The target is CsoR, a copper-sensing transcriptional repressor from Bacillota. The site is a largely helical surface, with an arginine-rich stretch beside a patch of small, polar and hydrophobic side chains. The binder is an antibody Fv.

Target: MSEKEALINRLRRIEGQIKGLQKMVEEEKYCSDILMQVSAVRSAVNNVGKLVLEEHLRKCIDLPQDEEERERAIKELTELIAKYSN

Starting design: VH: QVQLVQSGAEVKKPGSSVKVSCKASGYTFDYDSINWVRQAPGQGLEWMGEIDLDRGTAYYNEKFKAKATITADKSTSTAYMELSSLRSEDTAVYYCARSSWKIPPGMAYWGQGTTVTVSS VL: DIQMTQSPSSLSASVGDRVTITCRASQDVGLYLNWYQQKPGKAPKLLIYYAALLASGVPSRFSGSGSGTDFTFTISSLQPEDIATYFCQQFNGDIFTFGGGTKVEIK

This is the structural model for those sequences.
Amino acid sequence: MSEKEALINRLRRIEGQIKGLQKMVEEEKYCSDILMQVSAVRSAVNNVGKLVLEEHLRKCIDLPQDEEERERAIKELTELIAKYSN
Amino acid sequence: QVQLVQSGAEVKKPGSSVKVSCKASGYTFDYDSINWVRQAPGQGLEWMGEIDLDRGTAYYNEKFKAKATITADKSTSTAYMELSSLRSEDTAVYYCARSSWKIPPGMAYWGQGTTVTVSS
Amino acid sequence: DIQMTQSPSSLSASVGDRVTITCRASQDVGLYLNWYQQKPGKAPKLLIYYAALLASGVPSRFSGSGSGTDFTFTISSLQPEDIATYFCQQFNGDIFTFGGGTKVEIK
Repeated sequence: MSEKEALINRLRRIEGQIKGLQKMVEEEKYCSDILMQVSAVRSAVNNVGKLVLEEHLRKCIDLPQDEEERERAIKELTELIAKYSN
Repeated sequence: QVQLVQSGAEVKKPGSSVKVSCKASGYTFDYDSINWVRQAPGQGLEWMGEIDLDRGTAYYNEKFKAKATITADKSTSTAYMELSSLRSEDTAVYYCARSSWKIPPGMAYWGQGTTVTVSS
Repeated sequence: DIQMTQSPSSLSASVGDRVTITCRASQDVGLYLNWYQQKPGKAPKLLIYYAALLASGVPSRFSGSGSGTDFTFTISSLQPEDIATYFCQQFNGDIFTFGGGTKVEIK
């Protein structure tokens, strides 16, 4: 399975979970059941972000050949991590 | 009611192929997939892969990627799994199962299983 | 792949006994863990989803707990109809994996 296809498949699973969550709210399911689904969705979205970041890191390590390009790649990665550290 | 009906048992010789079908009936398959799960005699369950009937895209467990080909026909709501270059260790019951990502998530609906026996 | 280690592989207990089965995941799977029951010659049946929630029609003597890597399945009072093999299954990764199963028998 390609990296792109794996990411799309994960996003499709999340889409289904969100549709399920909409249904739970419409049907007034217990708060605890809804929150468990919310927690699952949050974890799944976070995992997509981790995979995207991991792929970016791998490209930065594999492509740079000199010190200046490596330092720039590290700086870009550090800025990305800071943006997604919430 | 969602039902999954699989094709009948098969006895095959080594080196041949087999195509197992799984017909789904009932209402819509929004965001659902048809999964294939293998169970060798006396053994546990192994997930082989899945297919999204809407997109026709199959996703495989790498262990089975060279052995199995998963396809679907949306017009008949039928998924297929073809096993190639059969060997005796491919003797197993093969289940199809509908997975949902709504509620409950997971494989709540299973076919009856198809026994594939590979013997010389 | 995320490996699921299930123990014990088999057990025998008396009617009315409390039965406990464990699964450990090689990686954090959060709440993405289900439990299935399989009787001989039958397809598996979903009992518990999200580690702890009972599927529709499942008796309350069945329960599950845990998150992350360590999960427990319990039958509070074993009944004769509970003779089966029980499987955990993670569905957090790209590849779904099952535990090796636990065969439950009556003494």

Binder residues carry H: or L: for the heavy or light chain, target residues have no prefix, and numbering is sequential along each chain. All structures and effects on binding here are computed, not measured at the bench.

At the start, H:E50, H:D52 and L:D94 pair with R13, R12 and R10, respectively. H:W101 lies across R13, G16 and Q17, while L:Y32 and L:Y50 hydrogen-bond to Q17.

## Candidate 1

H:D52F replaces the CDR-H2 aspartate that forms a salt bridge with R12. The result is a far better predicted binder and becomes the running best. The ring rests against both R12 and R13. Arginines suit aromatic faces, but the gain may owe more to removing a carboxylate from a loop that already holds H:E50 and H:D54.

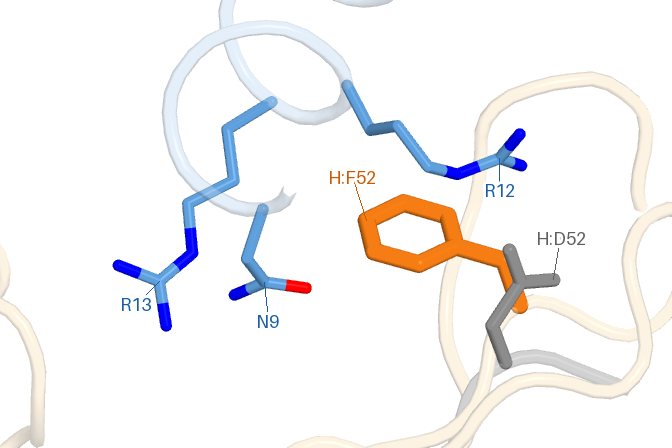
H:D52F beside N9, R12 and R13, with the old side chain gray, the new one orange and target residues blue. Only one of the repeated predictions is pictured each time, with dashes for its possible hydrogen bonds; the description keeps to bonds found in a majority of the models.

## Candidate 2

H:F52G removes that ring, H:Y59D replaces a tyrosine lying on E5, A6 and N9, and L:Y50F alters one bonded to Q37. Predicted affinity is far lower. No reliable pose emerges, so lost packing and hydrogen bonding are only plausible causes.

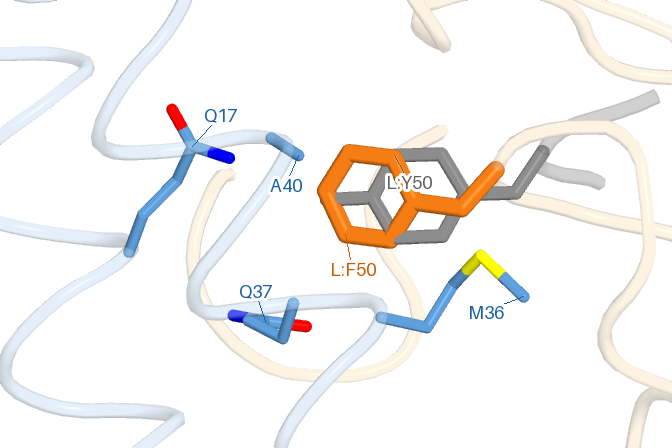
L:Y50F with Q17, M36, Q37 and A40.

## Candidate 3

H:F52D restores the aspartate by R12, alongside H:K102N, H:P104I and L:F96A. The lysine touches K19 and G20, the proline has no stable partner, and L:F96 leans on R13. This is a much poorer predicted binder, and its placement is uncertain. Undoing the first swap probably contributes.

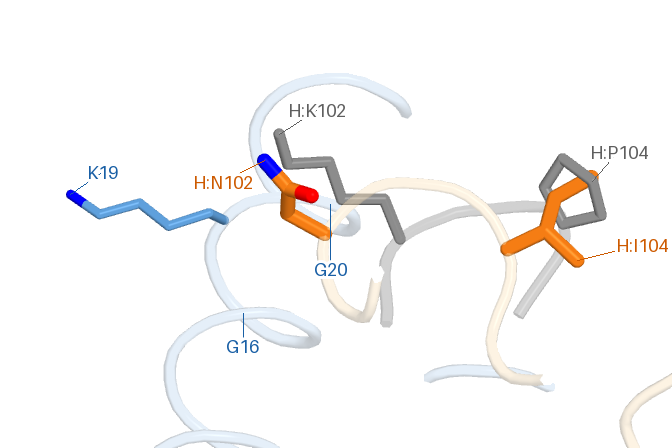
H:K102N and H:P104I near G16, K19 and G20.

## Candidate 4

H:K102E reverses a CDR-H3 charge beside K19 and G20, while L:L31I and L:L53K change two leucines that graze M36. Predicted affinity is higher, and all three swaps enter the running best. H:E102 forms a salt bridge with K23, L:K53 pairs with D33 and rests on M36, and L:I31 remains peripheral. Charge complementarity is the likely reason, though no swap is isolated.

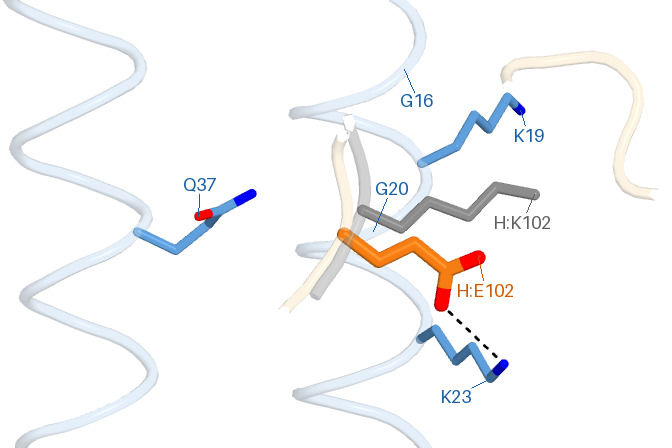
H:K102E among G16, K19, G20, K23 and Q37.

## Candidate 5

H:F52Y and H:Y59R change the rings along the stretch from E5 to R13. L:Y32H replaces a tyrosine bonded to Q17 and the A40 backbone, and L:K53Q replaces the partner of D33. Together they make a far poorer predicted binder. H:R59 sits near R13, H:E50 loses N9 and R13, L:H32 makes only glancing contact, and the D33 bridge disappears. Repulsion probably compounds the lost polar bonds.

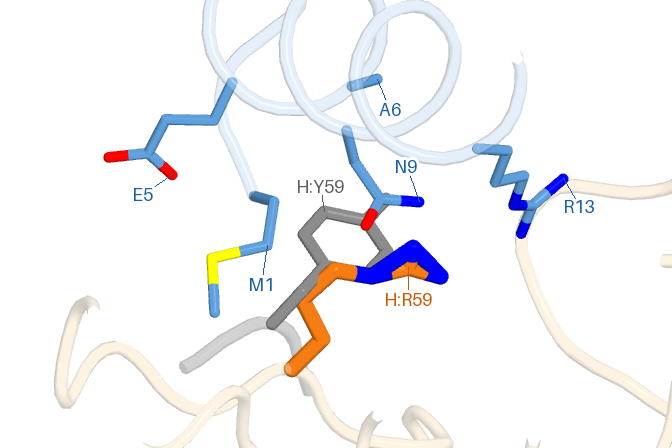
H:Y59R with M1, E5, A6, N9 and R13.

## Candidate 6

H:E50R reverses the charge facing N9 and R13, and H:Y59E replaces the ring on E5, A6 and N9. L:Y32F removes the hydroxyl at Q17 and A40, while L:Y49F alters a framework residue brushing M36. Predicted affinity comes out much lower. H:R50 finds no lasting partner, H:F52 leaves both arginines, and L:F32 packs without hydrogen bonds. A new bond from H:E59 to N9 apparently cannot compensate.

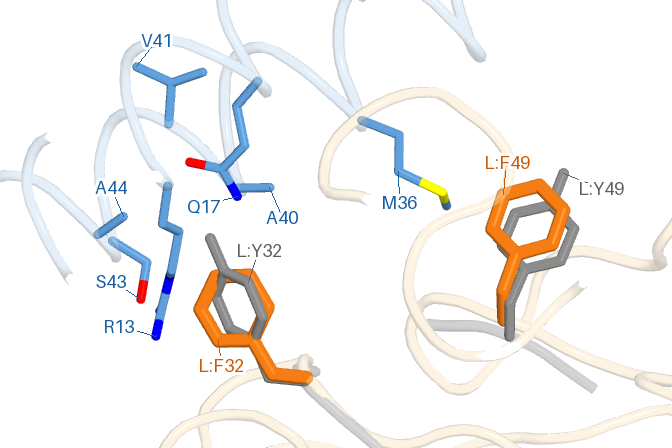
L:Y32F and L:Y49F with Q17, M36, A40 and S43.

## Candidate 7

L:D94G and L:F96W change the CDR-L3 residues holding R10 and R13, while H:F29T and L:I31L alter faint contacts with K19 and M36. The candidate is a far poorer predicted binder. Its pose is unresolved, but losing the acid that pairs with R10 is a reasonable suspect.

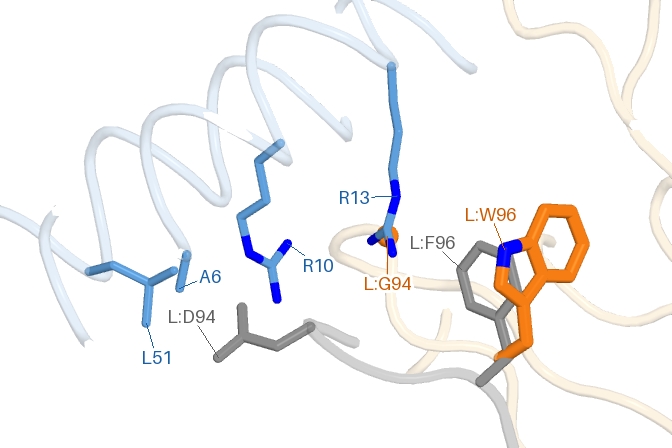
L:D94G and L:F96W near A6, R10, R13 and L51, with the variant laid onto the earlier design's pose.

## Candidate 8

H:W101Y shrinks the CDR-H3 ring lying over R13, G16 and Q17. Predicted affinity is about the same, so the running best stands. Tyrosine gives up packing on Q17 but keeps R13, G16 and the backbone bond to Q37, suggesting that the smaller ring suffices.

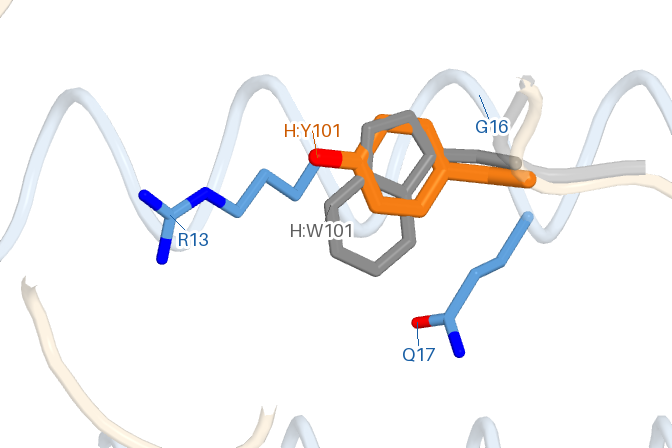
H:W101Y against R13, G16 and Q17.

## Candidate 9

L:G93N adds a side chain where the CDR-L3 backbone bonds to R13. This makes a poorer predicted binder. That bond survives, but neighboring L:N92 loses its backbone bond to R10. Glycine may allow a loop shape that a side chain disturbs.

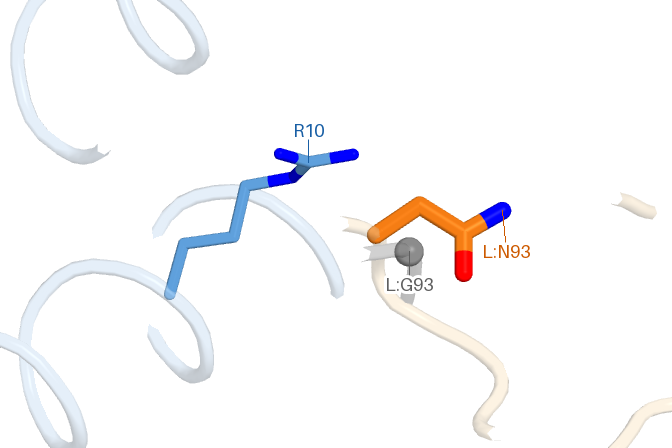
L:G93N beside R10.

## Candidate 10

H:Y31F removes a hydroxyl from the ring on E15, G16 and K19, and L:Y32F removes the one at Q17 and A40. L:G93S and L:F96Y add hydroxyls to residues contacting R13. Predicted affinity is lower. H:F31 packs as before and L:Y96 gains a bond to R13, but L:F32 loses its hydrogen bonds. That loss, or replacing the glycine, could explain the decline.

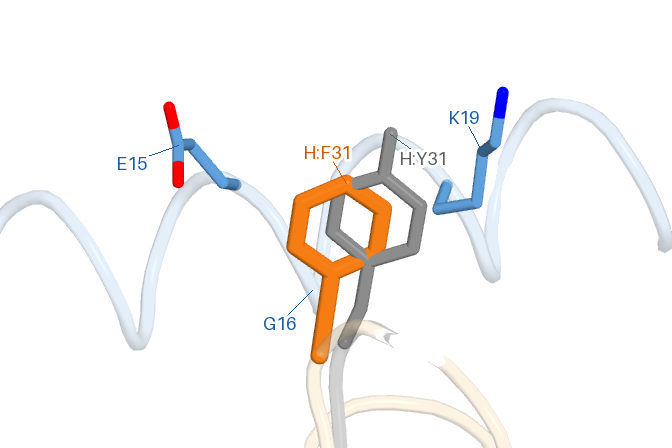
H:Y31F with E15, G16 and K19.

## Candidate 11

H:F52Y, now alone, adds a hydroxyl to the ring on R12 and R13. Predicted affinity is essentially unchanged, and phenylalanine stays. Tyrosine touches only R12, so packing on R13 seems dispensable here, and the drop in candidate 5 probably involves its other swaps.

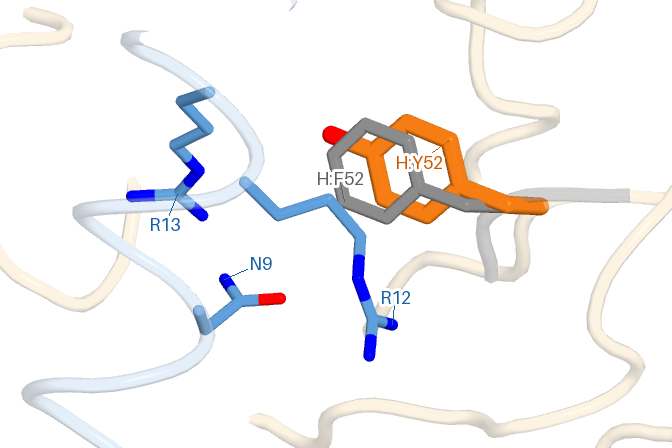
H:F52Y beside N9, R12 and R13.

## Candidate 12

H:F52N removes the ring on the arginines, H:W101Y changes the one over G16, and L:G30S alters a position with no regular contact. The design is a comparable predicted binder and is not carried forward. H:N52 has no stable partner, but H:T57 now meets R12 and H:E102 packs against K23 and M24. Either these contacts compensate, or being neutral matters more at H:52 than being aromatic.

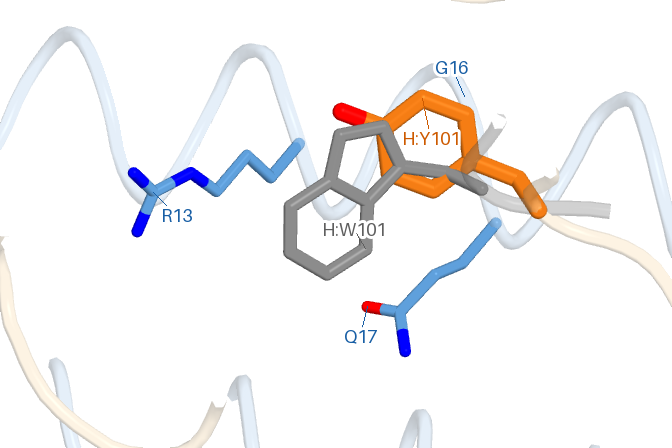
H:W101Y with R13, G16 and Q17.

## Candidate 13

H:E102N removes the acid paired with K23, and H:I103N replaces a side chain on M24 and Q37. They come with L:I31L, at the edge of M36, and L:F91E, at a position without steady contact. Predicted affinity hardly moves, and the running best is retained. Both asparagines hydrogen-bond with K23, H:N102 through backbone, which may offset the lost salt bridge.

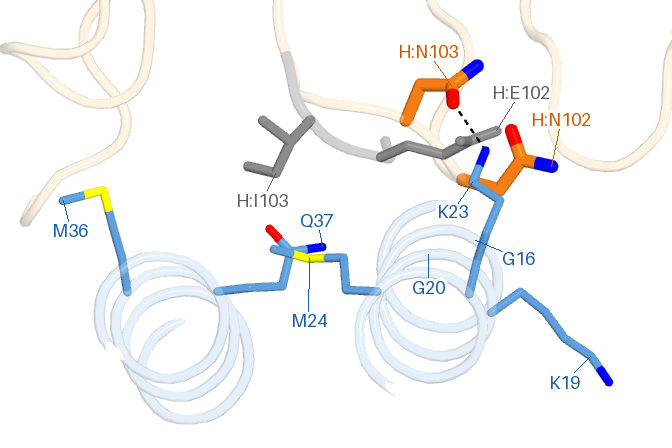
H:E102N and H:I103N near K19, K23, M24 and Q37.

## Candidate 14

H:R55Y replaces an arginine that lies against R12 and pairs with E15. H:I103N, L:K53L and L:F96A change residues contacting M24 and Q37, D33 and M36, and R13, respectively. A poorer predicted binder results. H:Y55 rests on I8 and R12, but the other three lose most or all of their contacts, which probably outweighs any relief of repulsion.

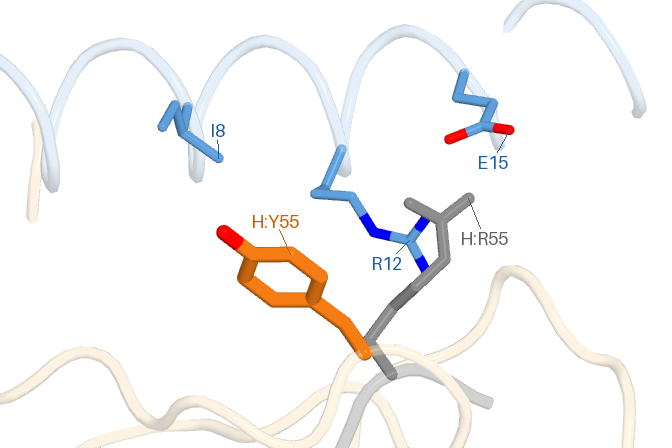
H:R55Y with I8, R12 and E15.

## Candidate 15

H:W101Y and H:I103N change the ring on R13, G16 and Q17 and the isoleucine on M24 and Q37. H:S100N and L:F91S alter residues with no persistent target contact. Predicted affinity is higher, and this becomes the running best.

H:Y101 occupies a different patch, packing against G20, K23, M24 and K29 and hydrogen-bonding to E27 and K29. H:E102 switches its salt bridge from K23 to K29, while H:N103 only skims Q37. H:W101Y alone made little difference, so the combination probably lets CDR-H3 settle differently, although H:N100 and L:S91 still do not engage the target.

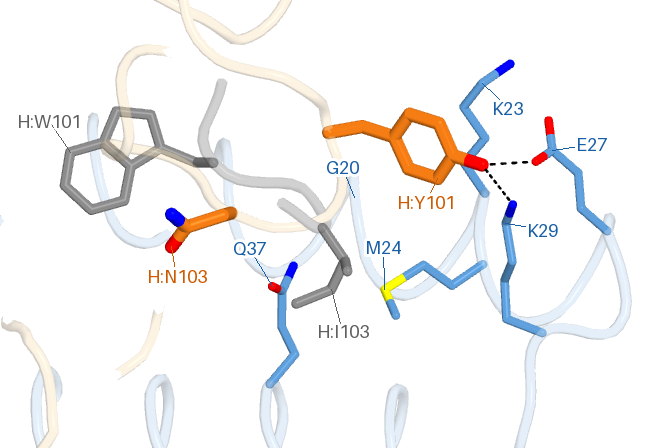
H:W101Y and H:I103N with G20, K23, M24, E27, K29 and Q37, the old binder laid onto the new pose.

## Candidate 16

H:Y101K replaces that repositioned tyrosine, H:Y31F alters the ring on E15 and K19, and L:Y50I removes a ring bonded to Q17 and Q37. Predicted affinity is lower than for the running best. H:K101 touches only K23, L:I50 makes no hydrogen bonds, and H:E102 sits near the like-charged E27. Since H:F31 keeps its contacts, the other two swaps are the likelier causes.

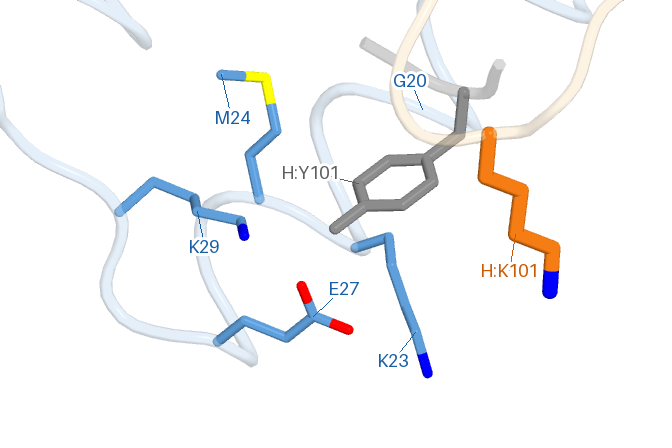
H:Y101K among G20, K23, M24, E27 and K29.

## What the predictions favor

The best design overall is candidate 15, carrying H:D52F, H:S100N, H:W101Y, H:K102E, H:I103N, L:L31I, L:L53K and L:F91S. It is a far better predicted binder than the start, with a moderately confident modelled interface.

Final design: VH: QVQLVQSGAEVKKPGSSVKVSCKASGYTFDYDSINWVRQAPGQGLEWMGEIFLDRGTAYYNEKFKAKATITADKSTSTAYMELSSLRSEDTAVYYCARSNYENPPGMAYWGQGTTVTVSS VL: DIQMTQSPSSLSASVGDRVTITCRASQDVGIYLNWYQQKPGKAPKLLIYYAAKLASGVPSRFSGSGSGTDFTFTISSLQPEDIATYFCQQSNGDIFTFGGGTKVEIK

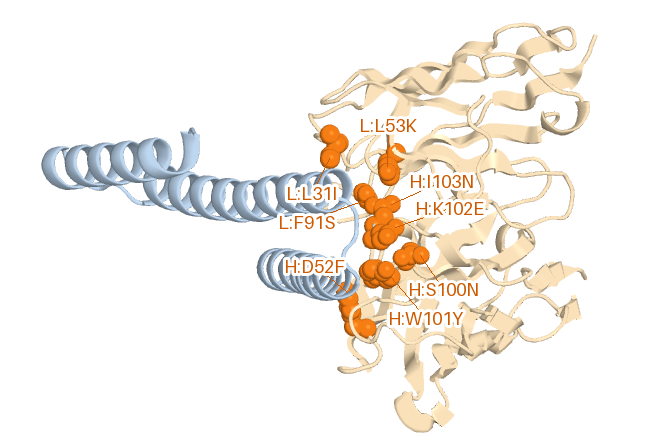
The whole final complex, with the target pale blue, the binder pale orange and side chains that differ from the start as orange spheres.

Around the arginines, the predictions favor acids in particular places: H:E50 facing R13 and L:D94 facing R10. H:52 does better with a neutral residue, phenylalanine or tyrosine serving about equally. Rings at H:59 and L:96 supply packing, and glycine is preferred at L:93.

Across the rest of the site, they favor tyrosines at L:32 and L:50 to bond with Q17, Q37 and the A40 backbone, and lysine at L:53 opposite D33. H:102 suits an acid or a polar partner for the target's lysines. H:101 suits an aromatic ring, with tyrosine reaching E27 and K29 when accompanied by the other swaps of candidate 15.

The predictions argue against positive charge at H:50 or H:59, aspartate at H:52, and stripping the light-chain tyrosines of their hydrogen bonds. Most of these preferences come from grouped swaps, so they are less certain than those tested singly at H:52 and L:93.